The target was a bacterial four helix bundle protein.

Target sequence: MDALENLDVWKRSCRLSVELYKLLSDCREFGFRDQVTRSALSVPSNIAEGYERDSSKEFSRFLKIAKGSCGELRTQLYIGTEAGFIEKAKALQMIQEAAEISRMLQGLIKRYGSFNHQN

Starting binder sequence: MTEEQREELKKKLAALDPNAPDFEEKLKALIDMYAKYSGVDLFPIFPYFPPKIFAIFLKVLLDP

Folding the sequences together gives this model.
Amino acid sequence: MDALENLDVWKRSCRLSVELYKLLSDCREFGFRDQVTRSALSVPSNIAEGYERDSSKEFSRFLKIAKGSCGELRTQLYIGTEAGFIEKAKALQMIQEAAEISRMLQGLIKRYGSFNHQN
Amino acid sequence: MTEEQREELKKKLAALDPNAPDFEEKLKALIDMYAKYSGVDLFPIFPYFPPKIFAIFLKVLLDP
Repeated sequence: MDALENLDVWKRSCRLSVELYKLLSDCREFGFRDQVTRSALSVPSNIAEGYERDSSKEFSRFLKIAKGSCGELRTQLYIGTEAGFIEKAKALQMIQEAAEISRMLQGLIKRYGSFNHQN
Repeated sequence: MTEEQREELKKKLAALDPNAPDFEEKLKALIDMYAKYSGVDLFPIFPYFPPKIFAIFLKVLLDP
């Protein structure tokens, strides 16, 4: 599967998910850790699901779902930082990466959404 | 993990047949090897992807 493997937003979301998993490995707030991990993994999972559908309309739909998960993740990281569950400097790096991933998703949504609506 | 360990995992991953009935079992064995080499247990992450997609996920992690 060469095309998905080469999709930068998918690769970055995969790596972000693992970095968050590692960052939270010592976190004793198990509910928070599970929620962050779930939100983070939902991003690359939905990108992959949409990509496998071989349809611009379906890809755009799943990209919107992935972008929503990215927003959920950013919110959880802000809350976790304020609650003292995550070291602030690391959390801000992760929040910035999630924001960049969200911008990349929006660009793809517009690209594939335009094809769907233009017809 | 060392470069030798990384290349071993890449080779074993590339050798898996995604259509074989034992694909998922063999993929889980690679998760165990990854944990031994890297200290990171990916098994809790495994259910978030179909097995074929998880294999691509692991390939991305092995190619820095």

All structures and binding effects described here were computed, and none was measured.

## Mutant 1: positions 45 and 57

The first mutant combined p.Ile45Tyr and p.Phe57Ala, and predicted binding dropped below that of the starting design, the initial reference. In that design, binder Ile45 on helix 3 rested against target Tyr21 and Leu41, while binder Phe57 on helix 4 met target Trp10, Cys14 and Val18.

The mutant could not be placed reliably on the target. Tyrosine may have crowded one hydrophobic patch, or alanine left the other uncovered, but the effects could not be separated. Neither replacement was kept.

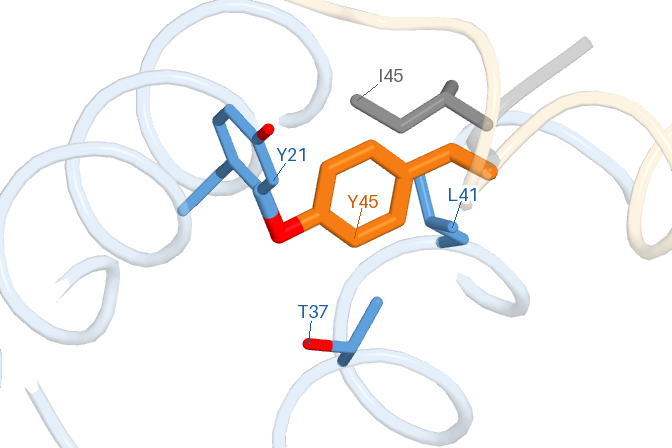
Binder p.Ile45Tyr near target Tyr21, Thr37 and Leu41, with the old side chain gray, the new one orange and target residues blue. These views use one predicted model apiece and draw its polar contacts as dashes; the description keeps to bonds found in a majority of the models.

## Mutant 2: position 60

The replacement p.Val60Lys was predicted to make a looser binder than the reference. Binder Val60, on helix 4, had nestled against target Lys11 and Arg15, with a backbone hydrogen bond to the latter. No dependable binding arrangement emerged with lysine, whose long, positively charged side chain plausibly fitted poorly beside these basic residues. Valine stayed.

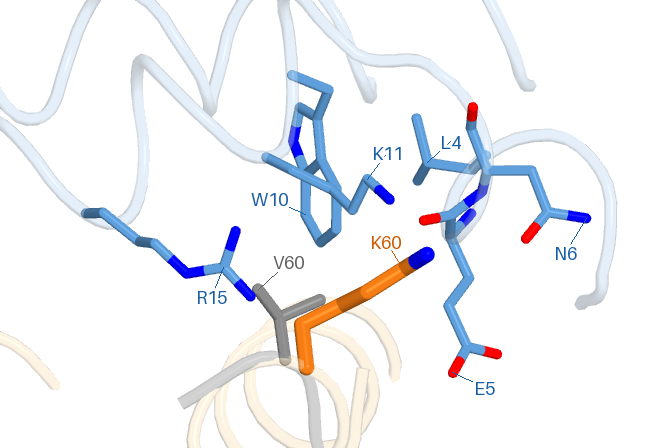
Binder p.Val60Lys, overlaid on the reference pose, with target Leu4, Glu5, Asn6, Trp10, Lys11 and Arg15.

## Mutant 3: position 40

With p.Val40Phe included, the binder was expected to outbind the reference. Valine in this binder loop had touched target Tyr21 and Lys22; phenylalanine kept those contacts and also reached target Val18. The backbone hydrogen bond from binder Asp41 to target Tyr21 was lost, suggesting that the ring's wider hydrophobic coverage was worth more than that bond. This mutant became the reference.

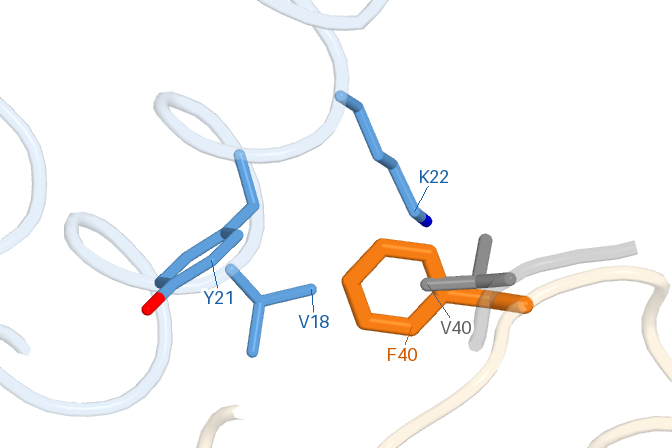
Binder p.Val40Phe beside target Val18, Tyr21 and Lys22.

## Mutant 4: position 11

When p.Lys11Arg was tried in binder helix 1, modelled binding held steady. Neither side chain made lasting contact with the target, so exchanging one positive residue for another presumably left the interface as it was. The replacement was not carried forward.

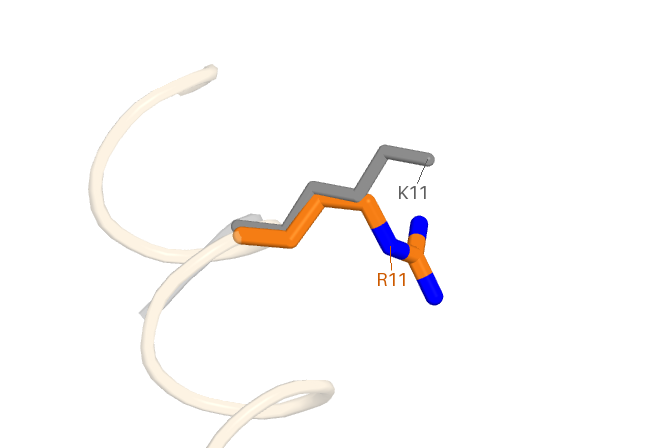
Binder p.Lys11Arg, with no target residue close enough to draw.

## Mutant 5: position 53

According to the prediction, p.Ile53Met loosened binding relative to the reference. Binder Ile53, on helix 4, had lain against target Leu4 and Glu52, whereas the mutant's placement was uncertain. Methionine is also hydrophobic, but longer and more flexible, so the compact, branched shape of isoleucine may have mattered. Isoleucine was retained.

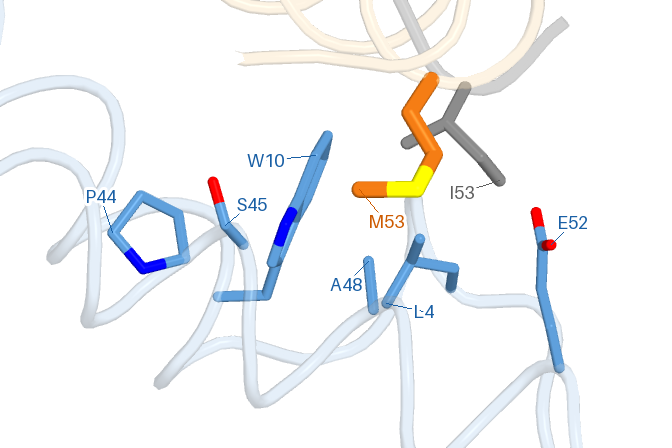
Binder p.Ile53Met among target Leu4, Trp10, Pro44, Ser45, Ala48 and Glu52.

## Mutant 6: position 40

A binder carrying p.Phe40Pro was predicted to underperform the reference. Proline in this loop still touched target Lys22 but no longer covered Val18 or Tyr21, and binder Phe57 lost contact with target Trp10. The backbone hydrogen bond between binder Asp41 and target Tyr21 returned, apparently without making up for the missing packing. Phenylalanine remained.

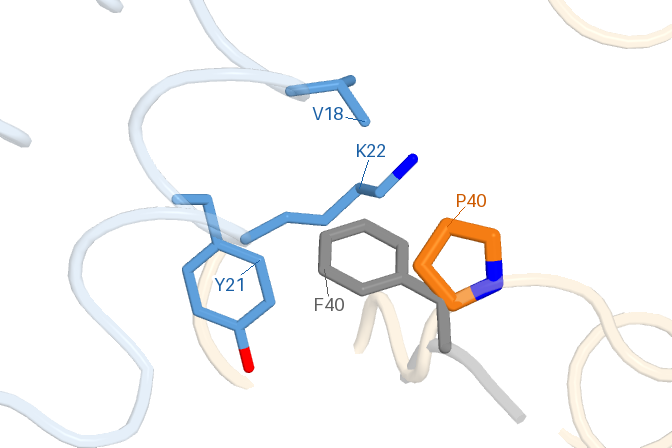
Binder p.Phe40Pro with target Val18, Tyr21 and Lys22.

## Mutant 7: position 48

The next mutant carried p.Tyr48Phe, and computed binding stayed about level. Either ring on binder helix 3 leaned on target Leu41, and the backbone hydrogen bond to target Ser45 persisted. Neither contact required the tyrosine hydroxyl, which probably explained why removing it mattered little. The reference kept tyrosine.

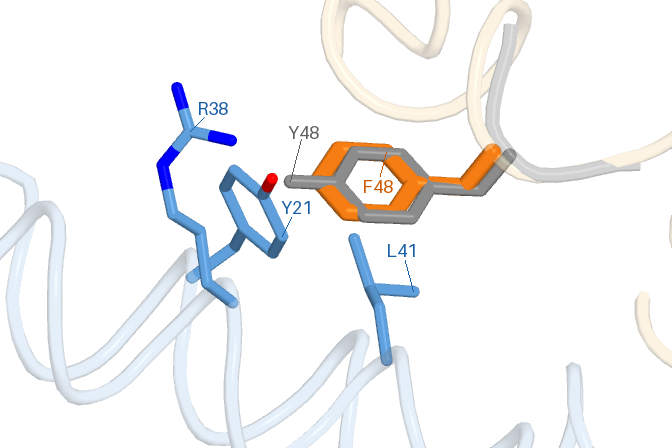
Binder p.Tyr48Phe near target Tyr21, Arg38 and Leu41.

## Mutant 8: position 56

The replacement p.Ile56Leu was predicted to make a far tighter binder than the reference. Binder Ile56, on helix 4, had contacted target Glu5 and Trp10, and leucine extended that packing to target Leu4.

The side chains are isomers, but leucine branches farther from the backbone and generally suits helices better. Both features could have helped, even with no change in size. This mutant, carrying Phe40 and Leu56, became the reference.

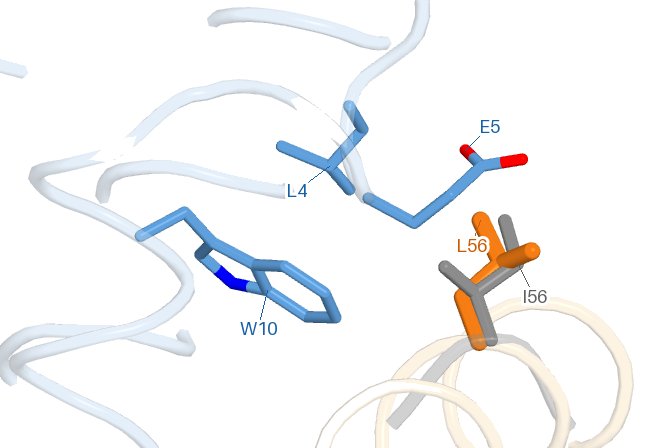
Binder p.Ile56Leu beside target Leu4, Glu5 and Trp10.

## Mutant 9: positions 43 and 50

With p.Phe43Met and p.Pro50Thr together, the binder was expected to outbind the reference. Binder position 43 lay in helix 3 and position 50 in a loop, and neither engaged the target consistently before or after. The contacts therefore did not explain the gain, and neither replacement could be credited alone. Both entered the new reference.

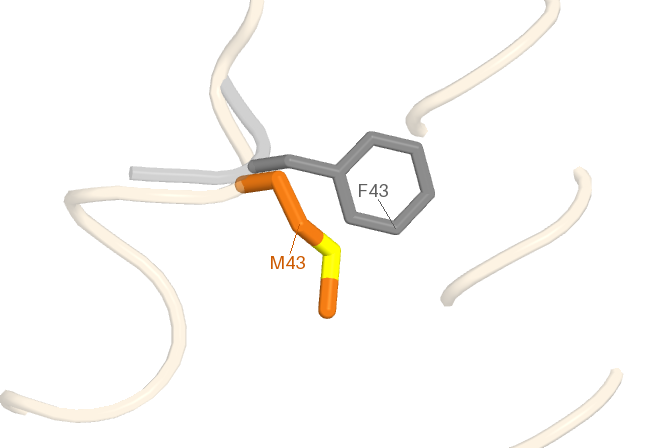
Binder p.Phe43Met, with no target residue near enough to show.

## Mutant 10: positions 40 and 56

When p.Phe40Val was paired with p.Leu56Pro, predicted binding fell sharply. Binder Val40 fell short of target Val18, while binder Pro56 kept target Trp10 but lost Leu4 and Glu5. Proline lacks a backbone amide hydrogen and may also have distorted helix 4.

Binder Asp41 regained its hydrogen bond to target Tyr21, and binder Tyr48 and Phe49 picked up target Arg38 and Leu41, respectively. These gains evidently did not compensate, and the pair was discarded.

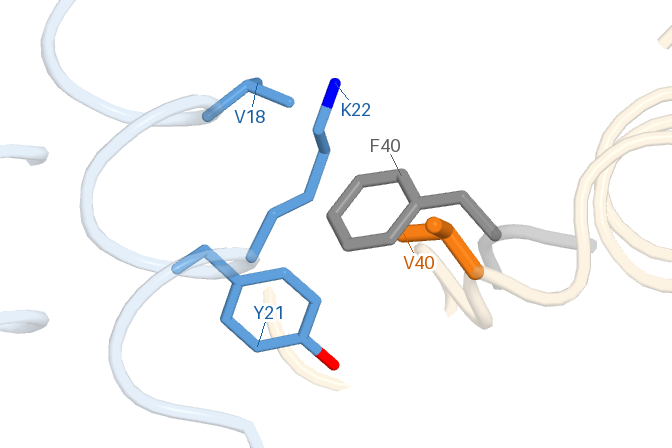
Binder p.Phe40Val near target Val18, Tyr21 and Lys22.

## Mutant 11: position 60

In the model, p.Val60Trp made a much looser binder than the reference. By then, binder Val60 sat among target Glu5, Trp10, Lys11 and Arg15. Tryptophan instead lay against target Trp10, Cys14, Arg15 and Val18, without the backbone hydrogen bond to Arg15.

Binder Phe40, Phe49 and Ile53 lost target Val18, Pro44 and Leu4, respectively, while binder Tyr48, Phe49 and Ile53 gained target Arg38, Leu41 and Ala48. Such widespread change suggested that the bulky ring had shifted the whole interface. Valine was kept.

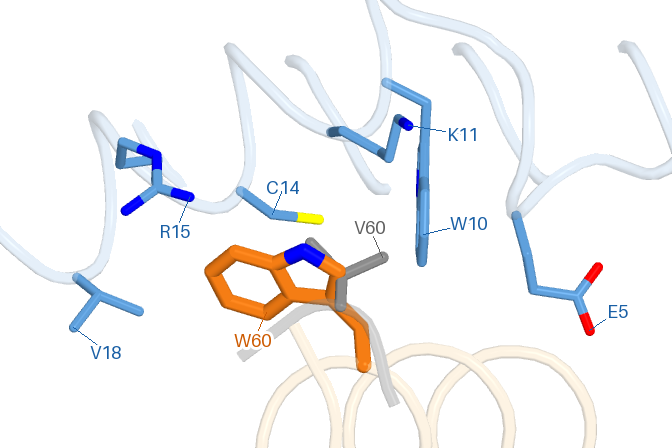
Binder p.Val60Trp among target Glu5, Trp10, Lys11, Cys14, Arg15 and Val18.

## Mutant 12: positions 48 and 56

Carrying p.Tyr48Ile and p.Leu56Asn, the binder was expected to fall far short of the reference. Binder Tyr48 had covered target Leu41, and binder Leu56 had met target Leu4, Glu5 and Trp10. The mutant yielded no trustworthy complex. Losing the ring or putting short, polar asparagine against nonpolar surface could each have contributed. Neither replacement was adopted.

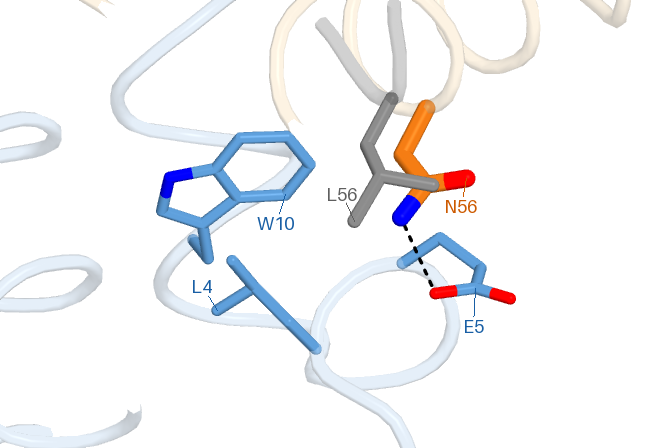
Binder p.Leu56Asn with target Leu4, Glu5 and Trp10.

## Mutant 13: position 57

On testing p.Phe57Met, modelled binding declined. Methionine on binder helix 4 still touched target Trp10 and Cys14 but not Val18, which binder Phe40 also lost. New contacts from binder Pro44 to target Tyr21 and from binder Phe49 to target Leu41 did not appear to offset this. A broad, rigid ring seemed to fill the site better, and phenylalanine stayed.

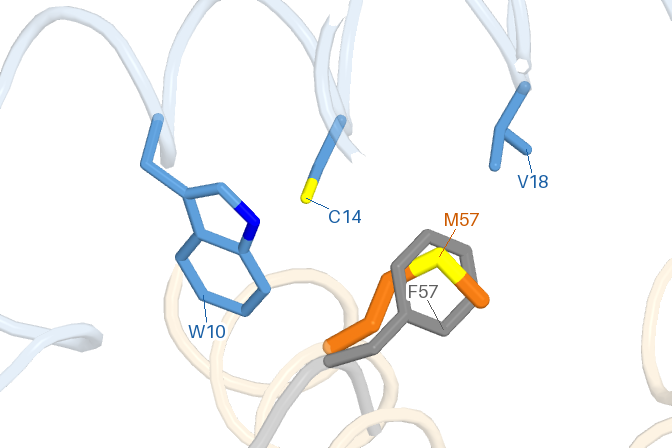
Binder p.Phe57Met beside target Trp10, Cys14 and Val18.

## Mutant 14: position 53

The replacement p.Ile53Trp was computed to weaken binding relative to the reference. Tryptophan gave up target Leu4, kept Glu52 and formed a hydrogen bond to it, and reached target Trp10, Ala48 and Tyr51. However, binder Leu56 also lost target Leu4, and binder Phe49 lost target Ser45. The larger residue apparently gained its contacts at its neighbors' expense, and it was not kept.

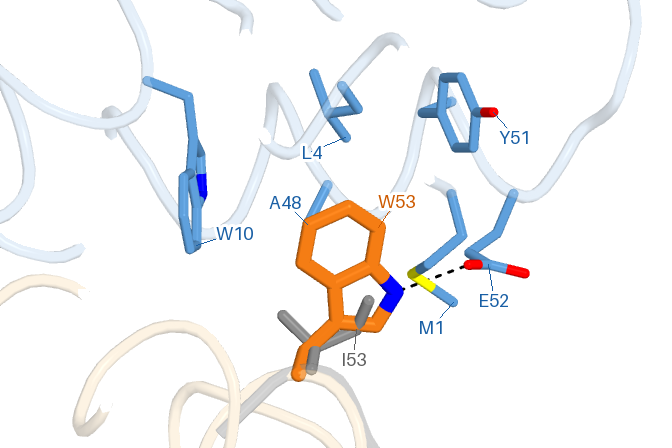
Binder p.Ile53Trp among target Met1, Leu4, Trp10, Ala48, Tyr51 and Glu52.

## Mutant 15: positions 56 and 60

With p.Leu56Ala and p.Val60Glu present, the binder was predicted to trail the reference by a wide margin. Both original helix 4 residues had pressed against target Glu5 and Trp10, and the mutant had no reliable placement. Alanine may have left a gap, while glutamate, despite nearby target Lys11 and Arg15, may have been costly to bury beside target Glu5. Their separate effects were unresolved, and the reference stood.

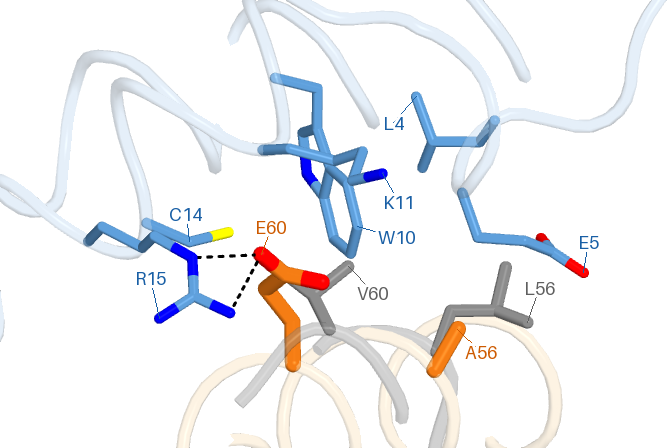
Binder p.Val60Glu and p.Leu56Ala with target Leu4, Glu5, Trp10, Lys11, Cys14 and Arg15.

## Mutant 16: position 56

When p.Leu56Lys was tried, predicted binding was about unchanged. Like leucine, lysine lay against target Leu4, Glu5 and Trp10, and it added a salt bridge to Glu5. Its long hydrocarbon stem probably stood in for leucine, while the cost of taking a charge out of water may have cancelled the bridge's benefit. Leucine remained in the reference.

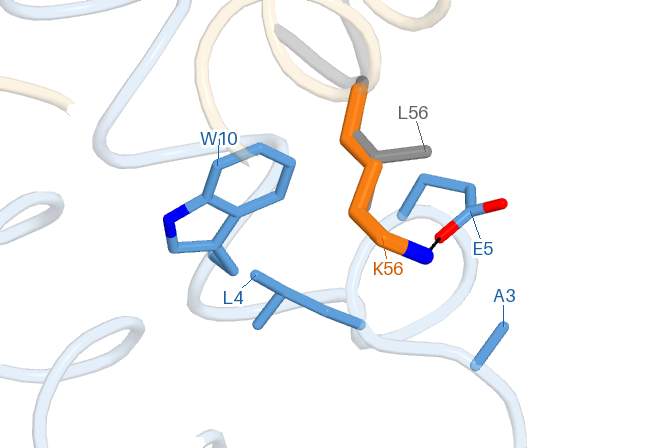
Binder p.Leu56Lys near target Ala3, Leu4, Glu5 and Trp10.

## Mutant 17: positions 40 and 59

Together, p.Phe40Leu and p.Lys59Met were predicted to give a looser binder than the reference. Binder Leu40 touched target Tyr21 and Lys22 but missed Val18, and binder Asp41 again bonded to target Tyr21. On helix 4, methionine gave up binder Lys59's salt bridge to target Glu5 and made no lasting contact of its own. Either loss could have been responsible, and both replacements were dropped.

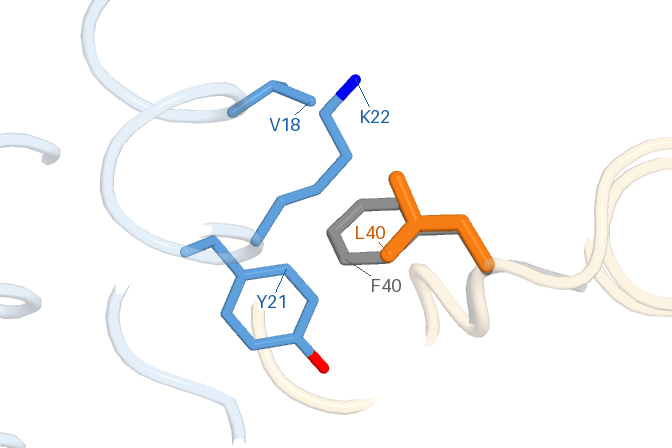
Binder p.Phe40Leu beside target Val18, Tyr21 and Lys22.

## Mutant 18: positions 44 and 57

With p.Pro44Ile and p.Phe57Arg included, the binder was expected to bind far more weakly than the reference. Binder Pro44, on helix 3, had only grazed target Tyr21, whereas binder Phe57 had covered target Trp10, Cys14 and Val18. No convincing bound arrangement was found. Charged arginine in that hydrophobic site was a plausible cause, though an effect of removing proline could not be excluded. The reference was unchanged.

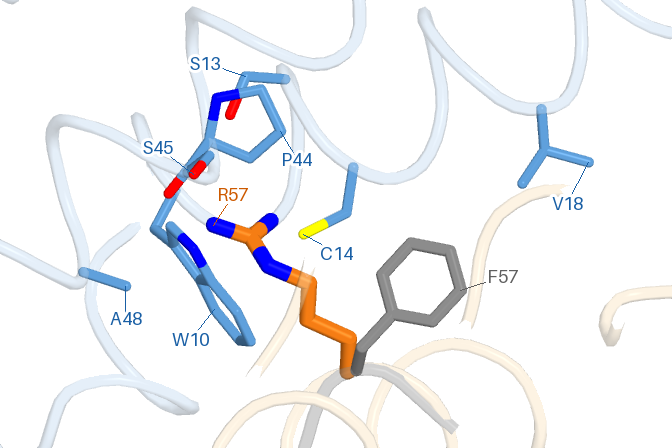
Binder p.Phe57Arg, overlaid on the reference pose, with target Trp10, Ser13, Cys14, Val18, Pro44, Ser45 and Ala48.

## What the predictions favored

The best design was mutant 9, which carried p.Val40Phe, p.Phe43Met, p.Pro50Thr and p.Ile56Leu. It was predicted to bind far better than the starting design, and its interface was modelled with confidence.

Final binder sequence: MTEEQREELKKKLAALDPNAPDFEEKLKALIDMYAKYSGFDLMPIFPYFTPKIFALFLKVLLDP

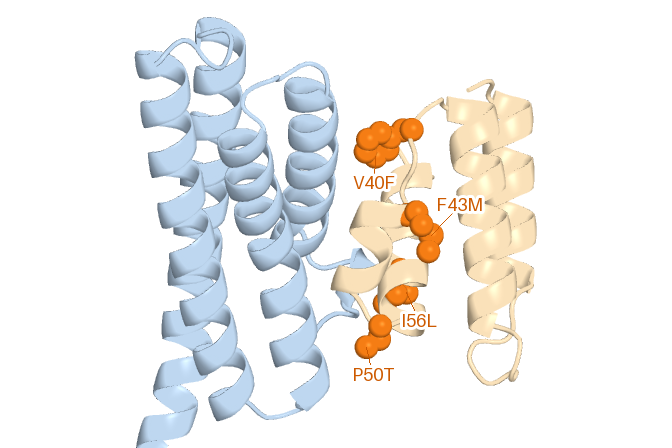
The final complex, with the target pale blue, the binder pale orange and side chains that differ from the start as orange spheres.

The predictions favored well-fitted hydrophobic packing across target Leu4, Trp10, Cys14, Val18 and Tyr21. On the binder, that meant phenylalanine at positions 40 and 57, both reaching target Val18, and compact, branched Ile53 and Val60. Binder position 56 did best with a side chain reaching target Leu4: leucine, or about equally lysine. Tyrosine and phenylalanine served alike at binder position 48, against target Leu41.

Binder Ile45, Phe49 and Leu61 supplied further packing, Lys59 a salt bridge to target Glu5, and Asp63 a backbone hydrogen bond to target Arg15, though none was tested alone. Binder Met43 and Thr50 were favored as a pair, for reasons the contacts did not reveal.

The predictions argued against proline at binder position 40, methionine or tryptophan at 53, methionine at 57, and lysine or tryptophan at 60. Alanine, asparagine or proline at 56 and alanine or arginine at 57 also looked unfavorable, though each was seen only alongside another replacement. Extra contacts or hydrogen bonds were not favored when they came at the cost of packing against target Leu4 or Val18.